An arginine on a strand of the target, the energy transducer TonB from Burkholderiales, stood out at the site studied here, a positive charge set among hydrophobic side chains and proline-rich loops. An 85-residue minibinder was modeled against this surface and altered one residue at a time, each trial being compared with the baseline, the best design up to that point. All structures and effects on binding were computed, and none was tested by experiment.

The target sequence was: MASHRFSLALTGSLLATLAFTTAVPAQAQTAQAAAVSSAETPKAYKVDAARHIYRVYADKIFKGKLPPLVHAIVVLEVDLDANGQVRDILMIRVPTHAPDVTATVRKMIQAASPLPAPRRLGGTKFTEVWLVDKSGRFQLDTLTEGQL

The starting binder sequence was: QDEEEEDEALFERIIVDILQTGEEEADDKQLLSRIAGLSEDDVAELLARAAIFDAANASLSGAERSKKMRKFLRKFYRRKRRRRR

A model of the two together, with the target as the first chain:
């Protein structure tokens, strides 16, 4: 009598558990942020940070040489703790004709946090230039492919 | 080395942006002054000279016009880059 009842109940629970296995790919995506930079200078670290941003936003990179007139140029400074968490983003130059670009760039940097941990530097700051096309694609000045 | 190249590129891009959009941002002279190690008055004079140079090239395609402007600015920047603060 007792053995037949709990066999059926366990079957129902297992089906619910299997439905959650479809979320496994999302877990793999979140593990991507644990990188550590071996850079020994702020200049070298800036390259590692730029490469990280390119990895996070690979589908938004402007490929090839930028057009003669870049739609929006945002100059900013990113402040990081020793673990690569973004502490602050100081906007040094913002394009008043494209305030939506400025807001988007801030959110993109915040969402890319943590950056690779600047272990050899500790907390650090770096300046970057976001060269944003009308399509919404961008290049970072650190990794620019040039301009026509 | 790389820092100088990045400063040079930023200097050129900001000036080209000002000339092409007709919009100078509030902090642009101060930023350009810091990058190039120039006074804000020297930056204002450069912007005026760059505007004259750009107008002289107005018949060129946008790509050629921008290329000539960047070359003009690069020569200027390289003469002044040792004056960085």
């Amino acid at each position: 009598m007792a053995s037949h009842r709990f066999s059926l109940a366990l079957t129902g629970s297992l089906l619910a558990t299997l439905a959650f296995t479809t979320a496994v790919p999302a877990q793999a995506q979140t593990a991507q942020a644990a990188a550590v930079s071996s850079a020994e200078t702020p200049k070298a670290y800036k390259v590692d940070a730029a490469r990280h941003i390119y990895r996070v936003y690979a589908d938004k990179i402007f490929k090839g040489k930028l057009p003669p007139l870049v739609h929006a140029i945002v100059v900013l400074e990113v402040d990081l703790d020793a673990n690569g968490q973004v502490r602050d983003i100081l906007m040094i130059r913002v394009p008043t004709h494209a305030p939506d670009v400025t807001a988007t760039v801030r959110k993109m940097i915040q969402a890319a946090s943590p950056l690779p941990a600047p272990r050899r530097l500790g907390g650090t700051k770096f300046t970057e230039v976001w060269l944003v096309d009308k399509s919404g694609r961008f290049q970072l000045d650190t990794l620019t492919e040039g301009q026509l | 080395q790389d820092e100088e190249e990045e400063d040079e590129a930023l200097f050129e891009r900001i000036i080209v942006d000002i000339l092409q959009t007709g919009e100078e941002e509030a902090d642009d002279k101060q930023l350009l002054s810091r990058i190039a190690g120039l006074s804000e008055d020297d930056v204002a004079e450069l912007l005026a000279r760059a505007a004259i140079f750009d107008a002289a090239n107005a018949s060129l395609s946008g790509a050629e016009r921008s290329k000539k402007m960047r070359k003009f600015l690069r020569k200027f920047y390289r003469r002044k880059r040792r004056r960085r603060r």

In the starting model, that arginine, R93, formed salt bridges with binder residues D17 and D28 and lay against binder I14. The binder's first helix ran across target V75, V129, L131 and I73, the loop after it approached target P95 and T96, and its fourth helix met target P68 and the terminal L148.

The first trial made the replacement R13L in the first helix, where the arginine had rested on target L131, paired with D141 and hydrogen-bonded to Q147. Relative to the baseline, R13L seemed to leave predicted complex formation unaffected. The leucine touched target V129 instead, while binder D2 and E6 lost their contacts with the target lysines K43 and K46. New hydrophobic contact may have offset the lost polar interactions. The starting design remained the baseline.

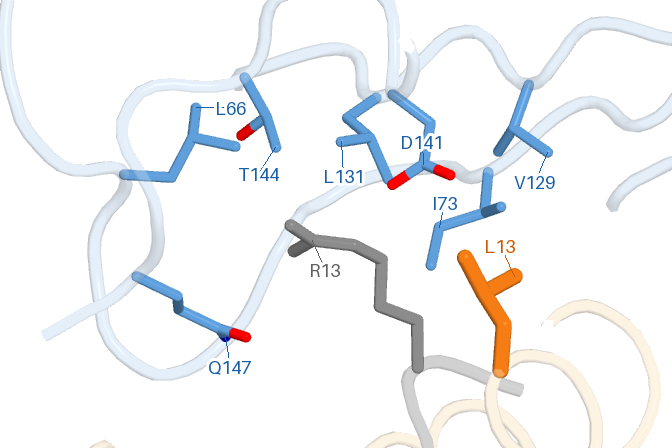
R13L is shown with the old side chain in gray, the new one in orange and target residues, including V129, L131, D141 and Q147, in blue. Only one of the repeated predictions is pictured each time, with dashes for its possible hydrogen bonds; a bond that most other predictions lack is treated as absent in the text.

A63L altered a fourth-helix alanine that had only grazed target P68 and L148. Following this replacement, the target was expected to be bound less well than by the baseline. The variant could not be placed reliably on the target and was dropped. A branched, wholly nonpolar side chain may have fitted poorly beside the P68 loop.

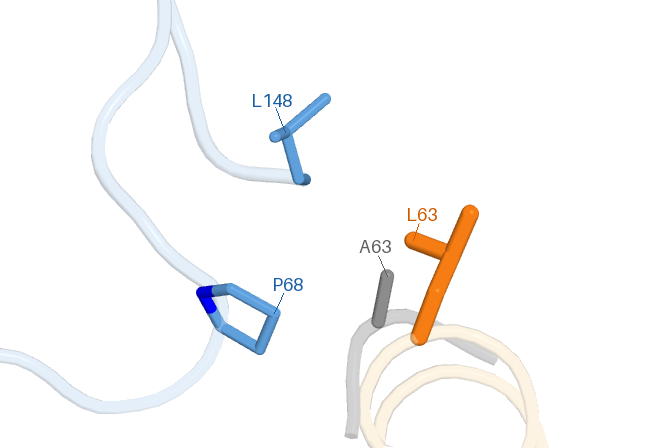
A63L is shown with target P68 and L148.

V16I added a methylene group to a first-helix residue that had no persistent contact with the target. The computed verdict was unchanged binding. The isoleucine likewise found no lasting partner, which probably explained the indifference, and the valine was retained.

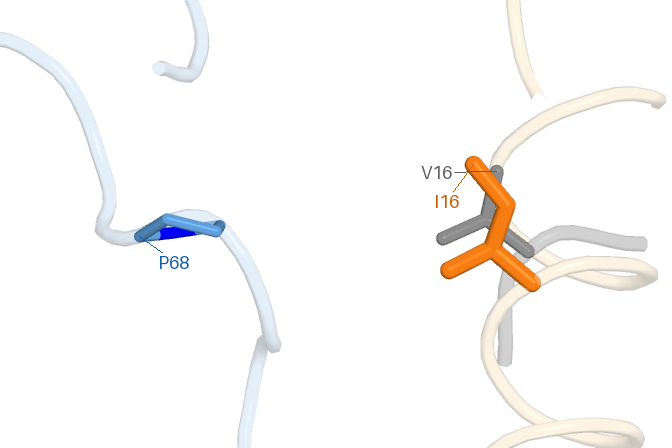
V16I is shown with target P68.

E23D shortened an acidic side chain in the loop after the first helix, where it had brushed target T96 and H97. Judged against the baseline, E23D conferred improved predicted binding, and it was carried forward. The aspartate itself only skimmed target R93, but contacts shifted elsewhere. Binder S66 and K67 gained packing on target L69 and P68, respectively, whereas D2 and E6 left target K43, L10 left V75, and E6 came near the like charge of D141. The shorter side chain may have let the binder settle differently, although its own contacts did not explain the gain.

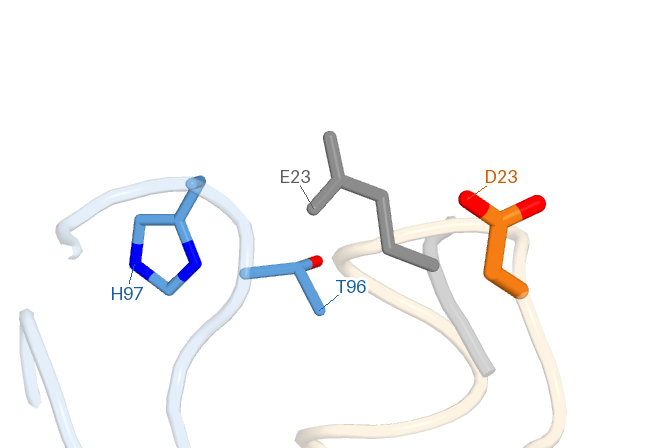
E23D is shown with target T96 and H97.

R70I replaced a fourth-helix arginine that lay against target Q147 and hydrogen-bonded to the backbone of L148. The R70I variant showed reduced binding in the prediction and was set aside. The isoleucine made no stable contact, binder A63 lost its packing on target P68, and binder S66 lost both its hydrogen bond to P68 and its packing on L69. The long, polar arginine appeared to tether this helix to the target's tail.

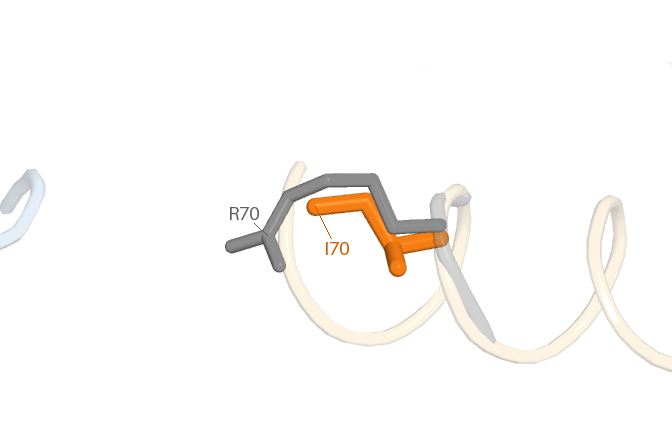
R70I is shown with the old binder superimposed on the new pose, with no target residue near enough to be drawn.

S66F changed a serine one turn away, which had hydrogen-bonded to the backbone of target P68 and packed against P68 and L69. Relative to the baseline, the replacement seemed to disfavor modeled complex formation. No dependable binding arrangement emerged, and the variant was discarded. The helix lay close to the target loop here, and probably left too little room for an aromatic ring.

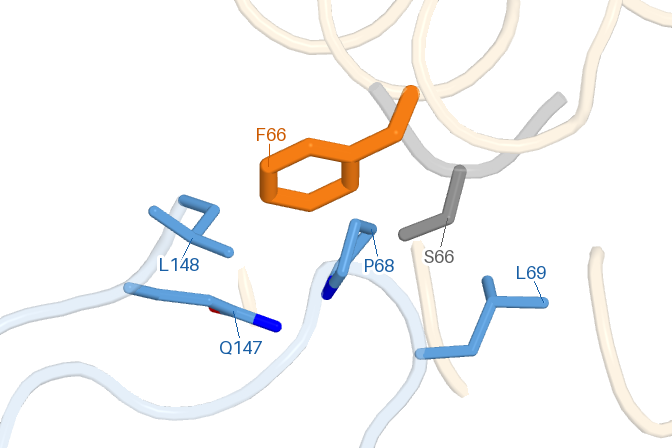
S66F is shown with target P68, L69, Q147 and L148.

R70L returned to the arginine that contacted target Q147 and L148. With leucine in its place, the target was predicted to be bound more weakly than by the baseline. Like isoleucine, leucine failed to engage the target, and binder S66 again lost its bond to P68 and its packing on L69. Relief of the like-charge approach between binder E6 and target D141 did not compensate. Both results suggested a need for reach and hydrogen bonding at this position, and the arginine stayed.

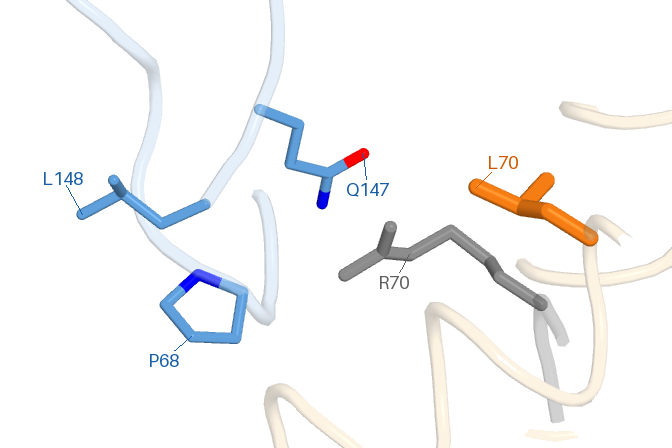
R70L is shown with target P68, Q147 and L148.

G62Y introduced a tyrosine in the fourth helix, at a glycine that had made only glancing contact with target L69. The predicted verdict was greatly reduced binding. The variant adopted no well-defined position on the target and was rejected. The lack of a side chain may have been what allowed the helix to approach the L69 loop.

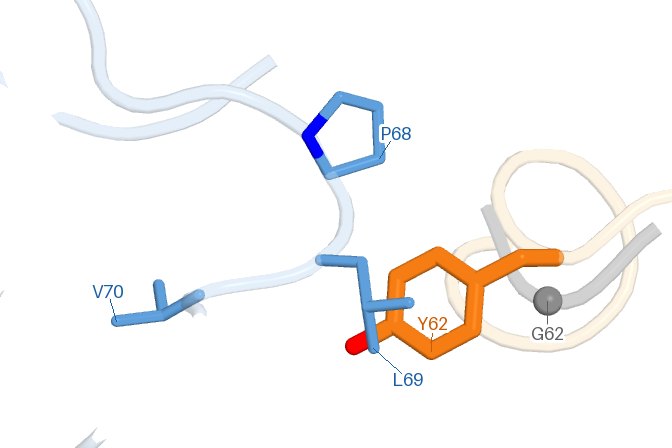
G62Y is shown with the variant superimposed on the earlier design's pose, beside target P68, L69 and V70.

S66A removed the hydroxyl from the serine that packed on target P68 and L69 and bonded to the P68 backbone. Compared with the baseline, it conferred better computed binding, and the variant became the new baseline. The alanine kept both packing contacts without the hydrogen bond. Taken with S66F, this suggested that small size mattered more than polarity. A methyl group suits proline and leucine neighbors, and it also favors a helix more than serine does.

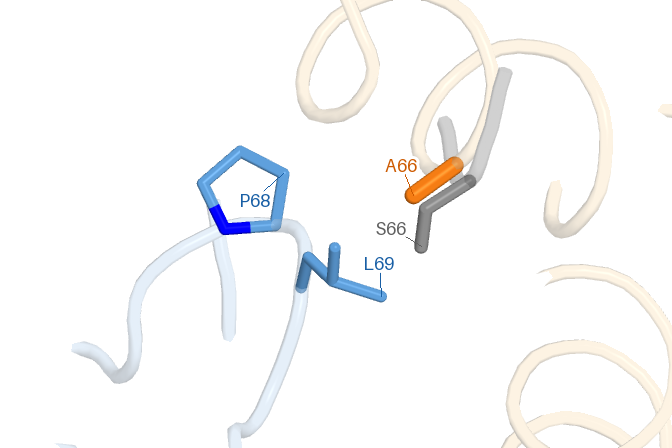
S66A is shown with target P68 and L69.

A63Q lengthened the alanine at position 63, which now packed on target P68. The variant showed improved binding in the model and was adopted. The glutamine lay against target L69 and hydrogen-bonded to its backbone, although binder K67 lost contact with L148 and binder R70 lost a bond to the P68 backbone. Glutamine is slender near its base and ends in an amide, so it could plausibly satisfy an exposed backbone group as leucine could not. The leucine had, however, been tried on an earlier baseline.

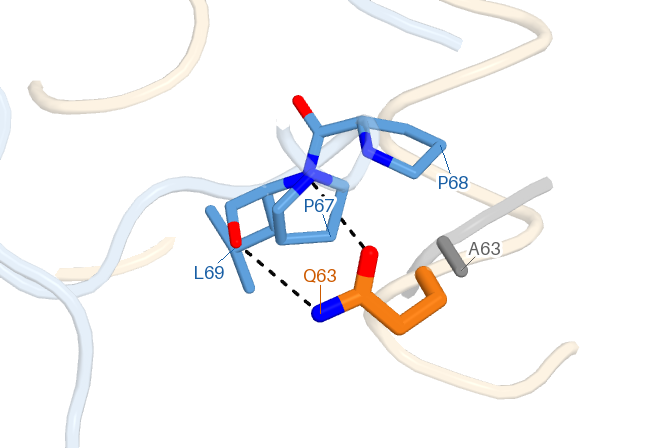
A63Q is shown with target P67, P68 and L69.

E25P placed a proline in the loop after the first helix, where the glutamate had hydrogen-bonded to the backbone of target V94. Relative to the baseline, E25P appeared to disfavor complex formation in the prediction, and it was not kept. The proline had no consistent target contact, and target R93 lost both its packing against binder I14 and its hydrogen bond with the backbone of D23. Proline restricts the backbone and cannot donate a hydrogen bond, so it may have reshaped the loop around R93.

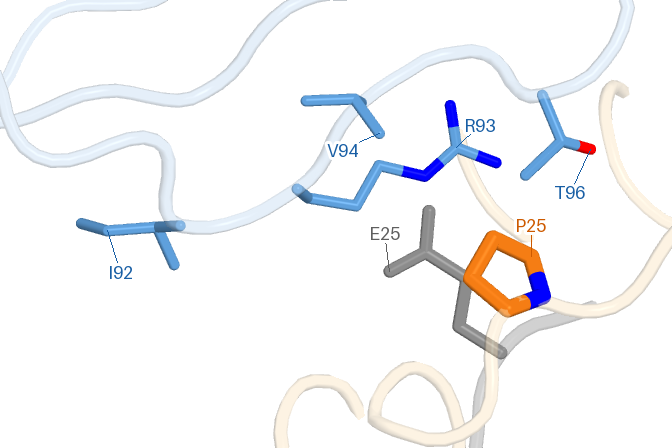
E25P is shown with target I92, R93, V94 and T96.

Q20V replaced a glutamine near the end of the first helix that rested on target L69. Following Q20V, the target was expected to be bound better than by the baseline, and the valine was carried forward. It preserved the L69 contact, while binder E6 regained a salt bridge with target K46, binder L10 returned to V75, and binder E25 lost its bond to V94. A compact hydrocarbon side chain was probably a better partner for leucine than a flexible amide, though the distant changes may also have contributed.

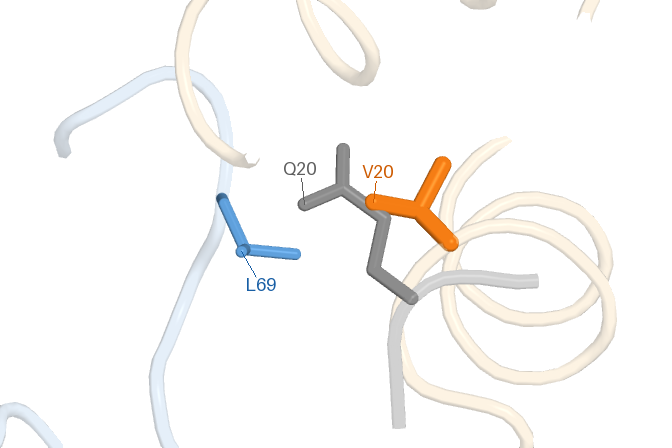
Q20V is shown with target L69.

I14W enlarged the first-helix isoleucine that had lain against target R93. The verdict from modeling was sharply reduced binding. No credible pose was obtained, and the isoleucine was kept. Tryptophan can stack favorably on arginine, but here its rigid ring probably could not fit between the helix and the target strand.

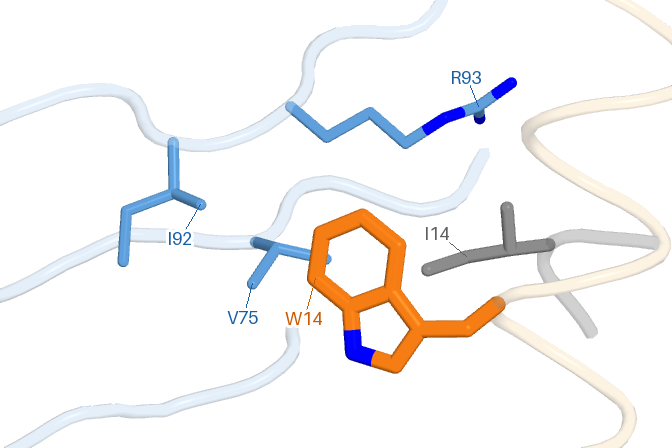
I14W is shown with the variant superimposed on the earlier design's pose, beside target V75, I92 and R93.

D42A removed a charge from the third helix, at a residue with no sustained target contact. Judged against the baseline, it conferred no change in predicted binding. The alanine also stayed clear of the target, as expected of a position outside the interface, and the baseline stood.

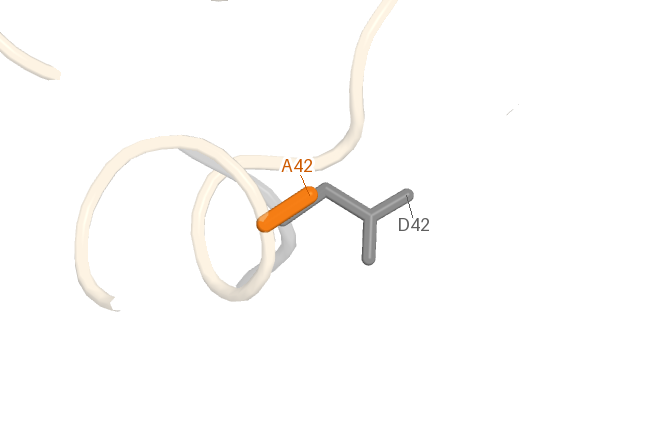
D42A is shown with no target residue close enough to be drawn.

D28K reversed the charge of the second-helix aspartate that formed a salt bridge with target R93. The variant showed much weaker computed binding and was abandoned. Its position on the target could not be established with confidence. The likely cause was that an attractive ion pair had been exchanged for repulsion between lysine and arginine.

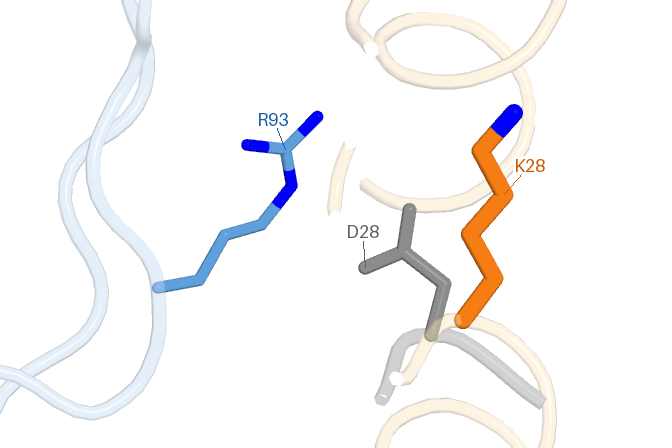
D28K is shown with target R93.

E25N substituted a shorter, neutral amide for the loop glutamate, which by then packed on target T96. Relative to the baseline, E25N seemed to favor modeled complex formation, and it was retained. The asparagine lay against target R93, binder D28 added packing on the same arginine, and binder D23 gained a hydrogen bond to the backbone of H97. Asparagine accommodates many loop conformations and, unlike proline, may have let the loop close around R93. It may also have eased repulsion among the binder's clustered acidic residues.

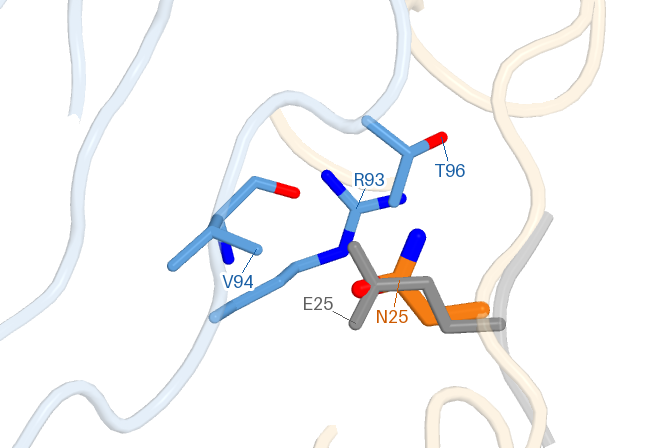
E25N is shown with target R93, V94 and T96.

This last variant was the best design overall. It combined Q20V, E23D, E25N, A63Q and S66A, had a confidently modeled interface, and was predicted to bind far better than the starting design.

Its sequence was: QDEEEEDEALFERIIVDILVTGDENADDKQLLSRIAGLSEDDVAELLARAAIFDAANASLSGQERAKKMRKFLRKFYRRKRRRRR

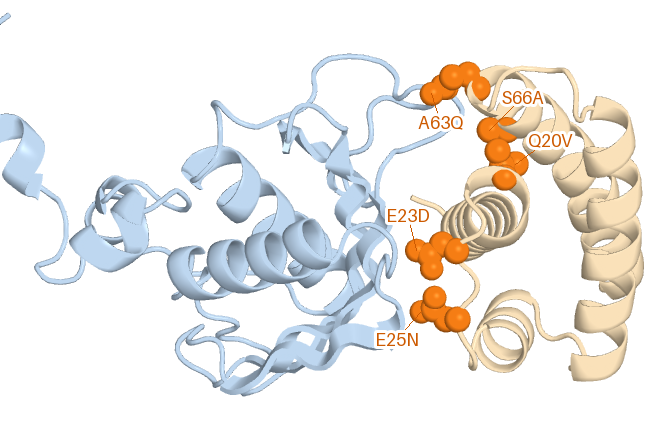
The final complex is shown with the target in pale blue, the binder in pale orange and the side chains that differ from the start as orange spheres.

Above all, the predictions favored a binder that enclosed target R93, with acidic side chains at binder positions 17 and 28, aliphatic packing from I14 and L31, and short polar residues at 23 and 25. In the final model, N25 leaned on the arginine while D23 hydrogen-bonded to target T96 and H97. At the target's P68 and L69 loop, the preference was for a compact hydrophobic residue at binder position 20, very small residues at 62 and 66, and an amide at 63 able to reach the backbone. Arginine was preferred at 70 for contacting the target's tail. Binder L10 and R13 covered target V129, I73 and L131, although leucine served about as well at 13, and the replacements tried at 16 and 42 made no appreciable difference. The models argued against aromatic bulk at 14, 62 and 66, leucine at 63, proline at 25, aliphatic residues at 70, and a positive charge at 28 facing R93.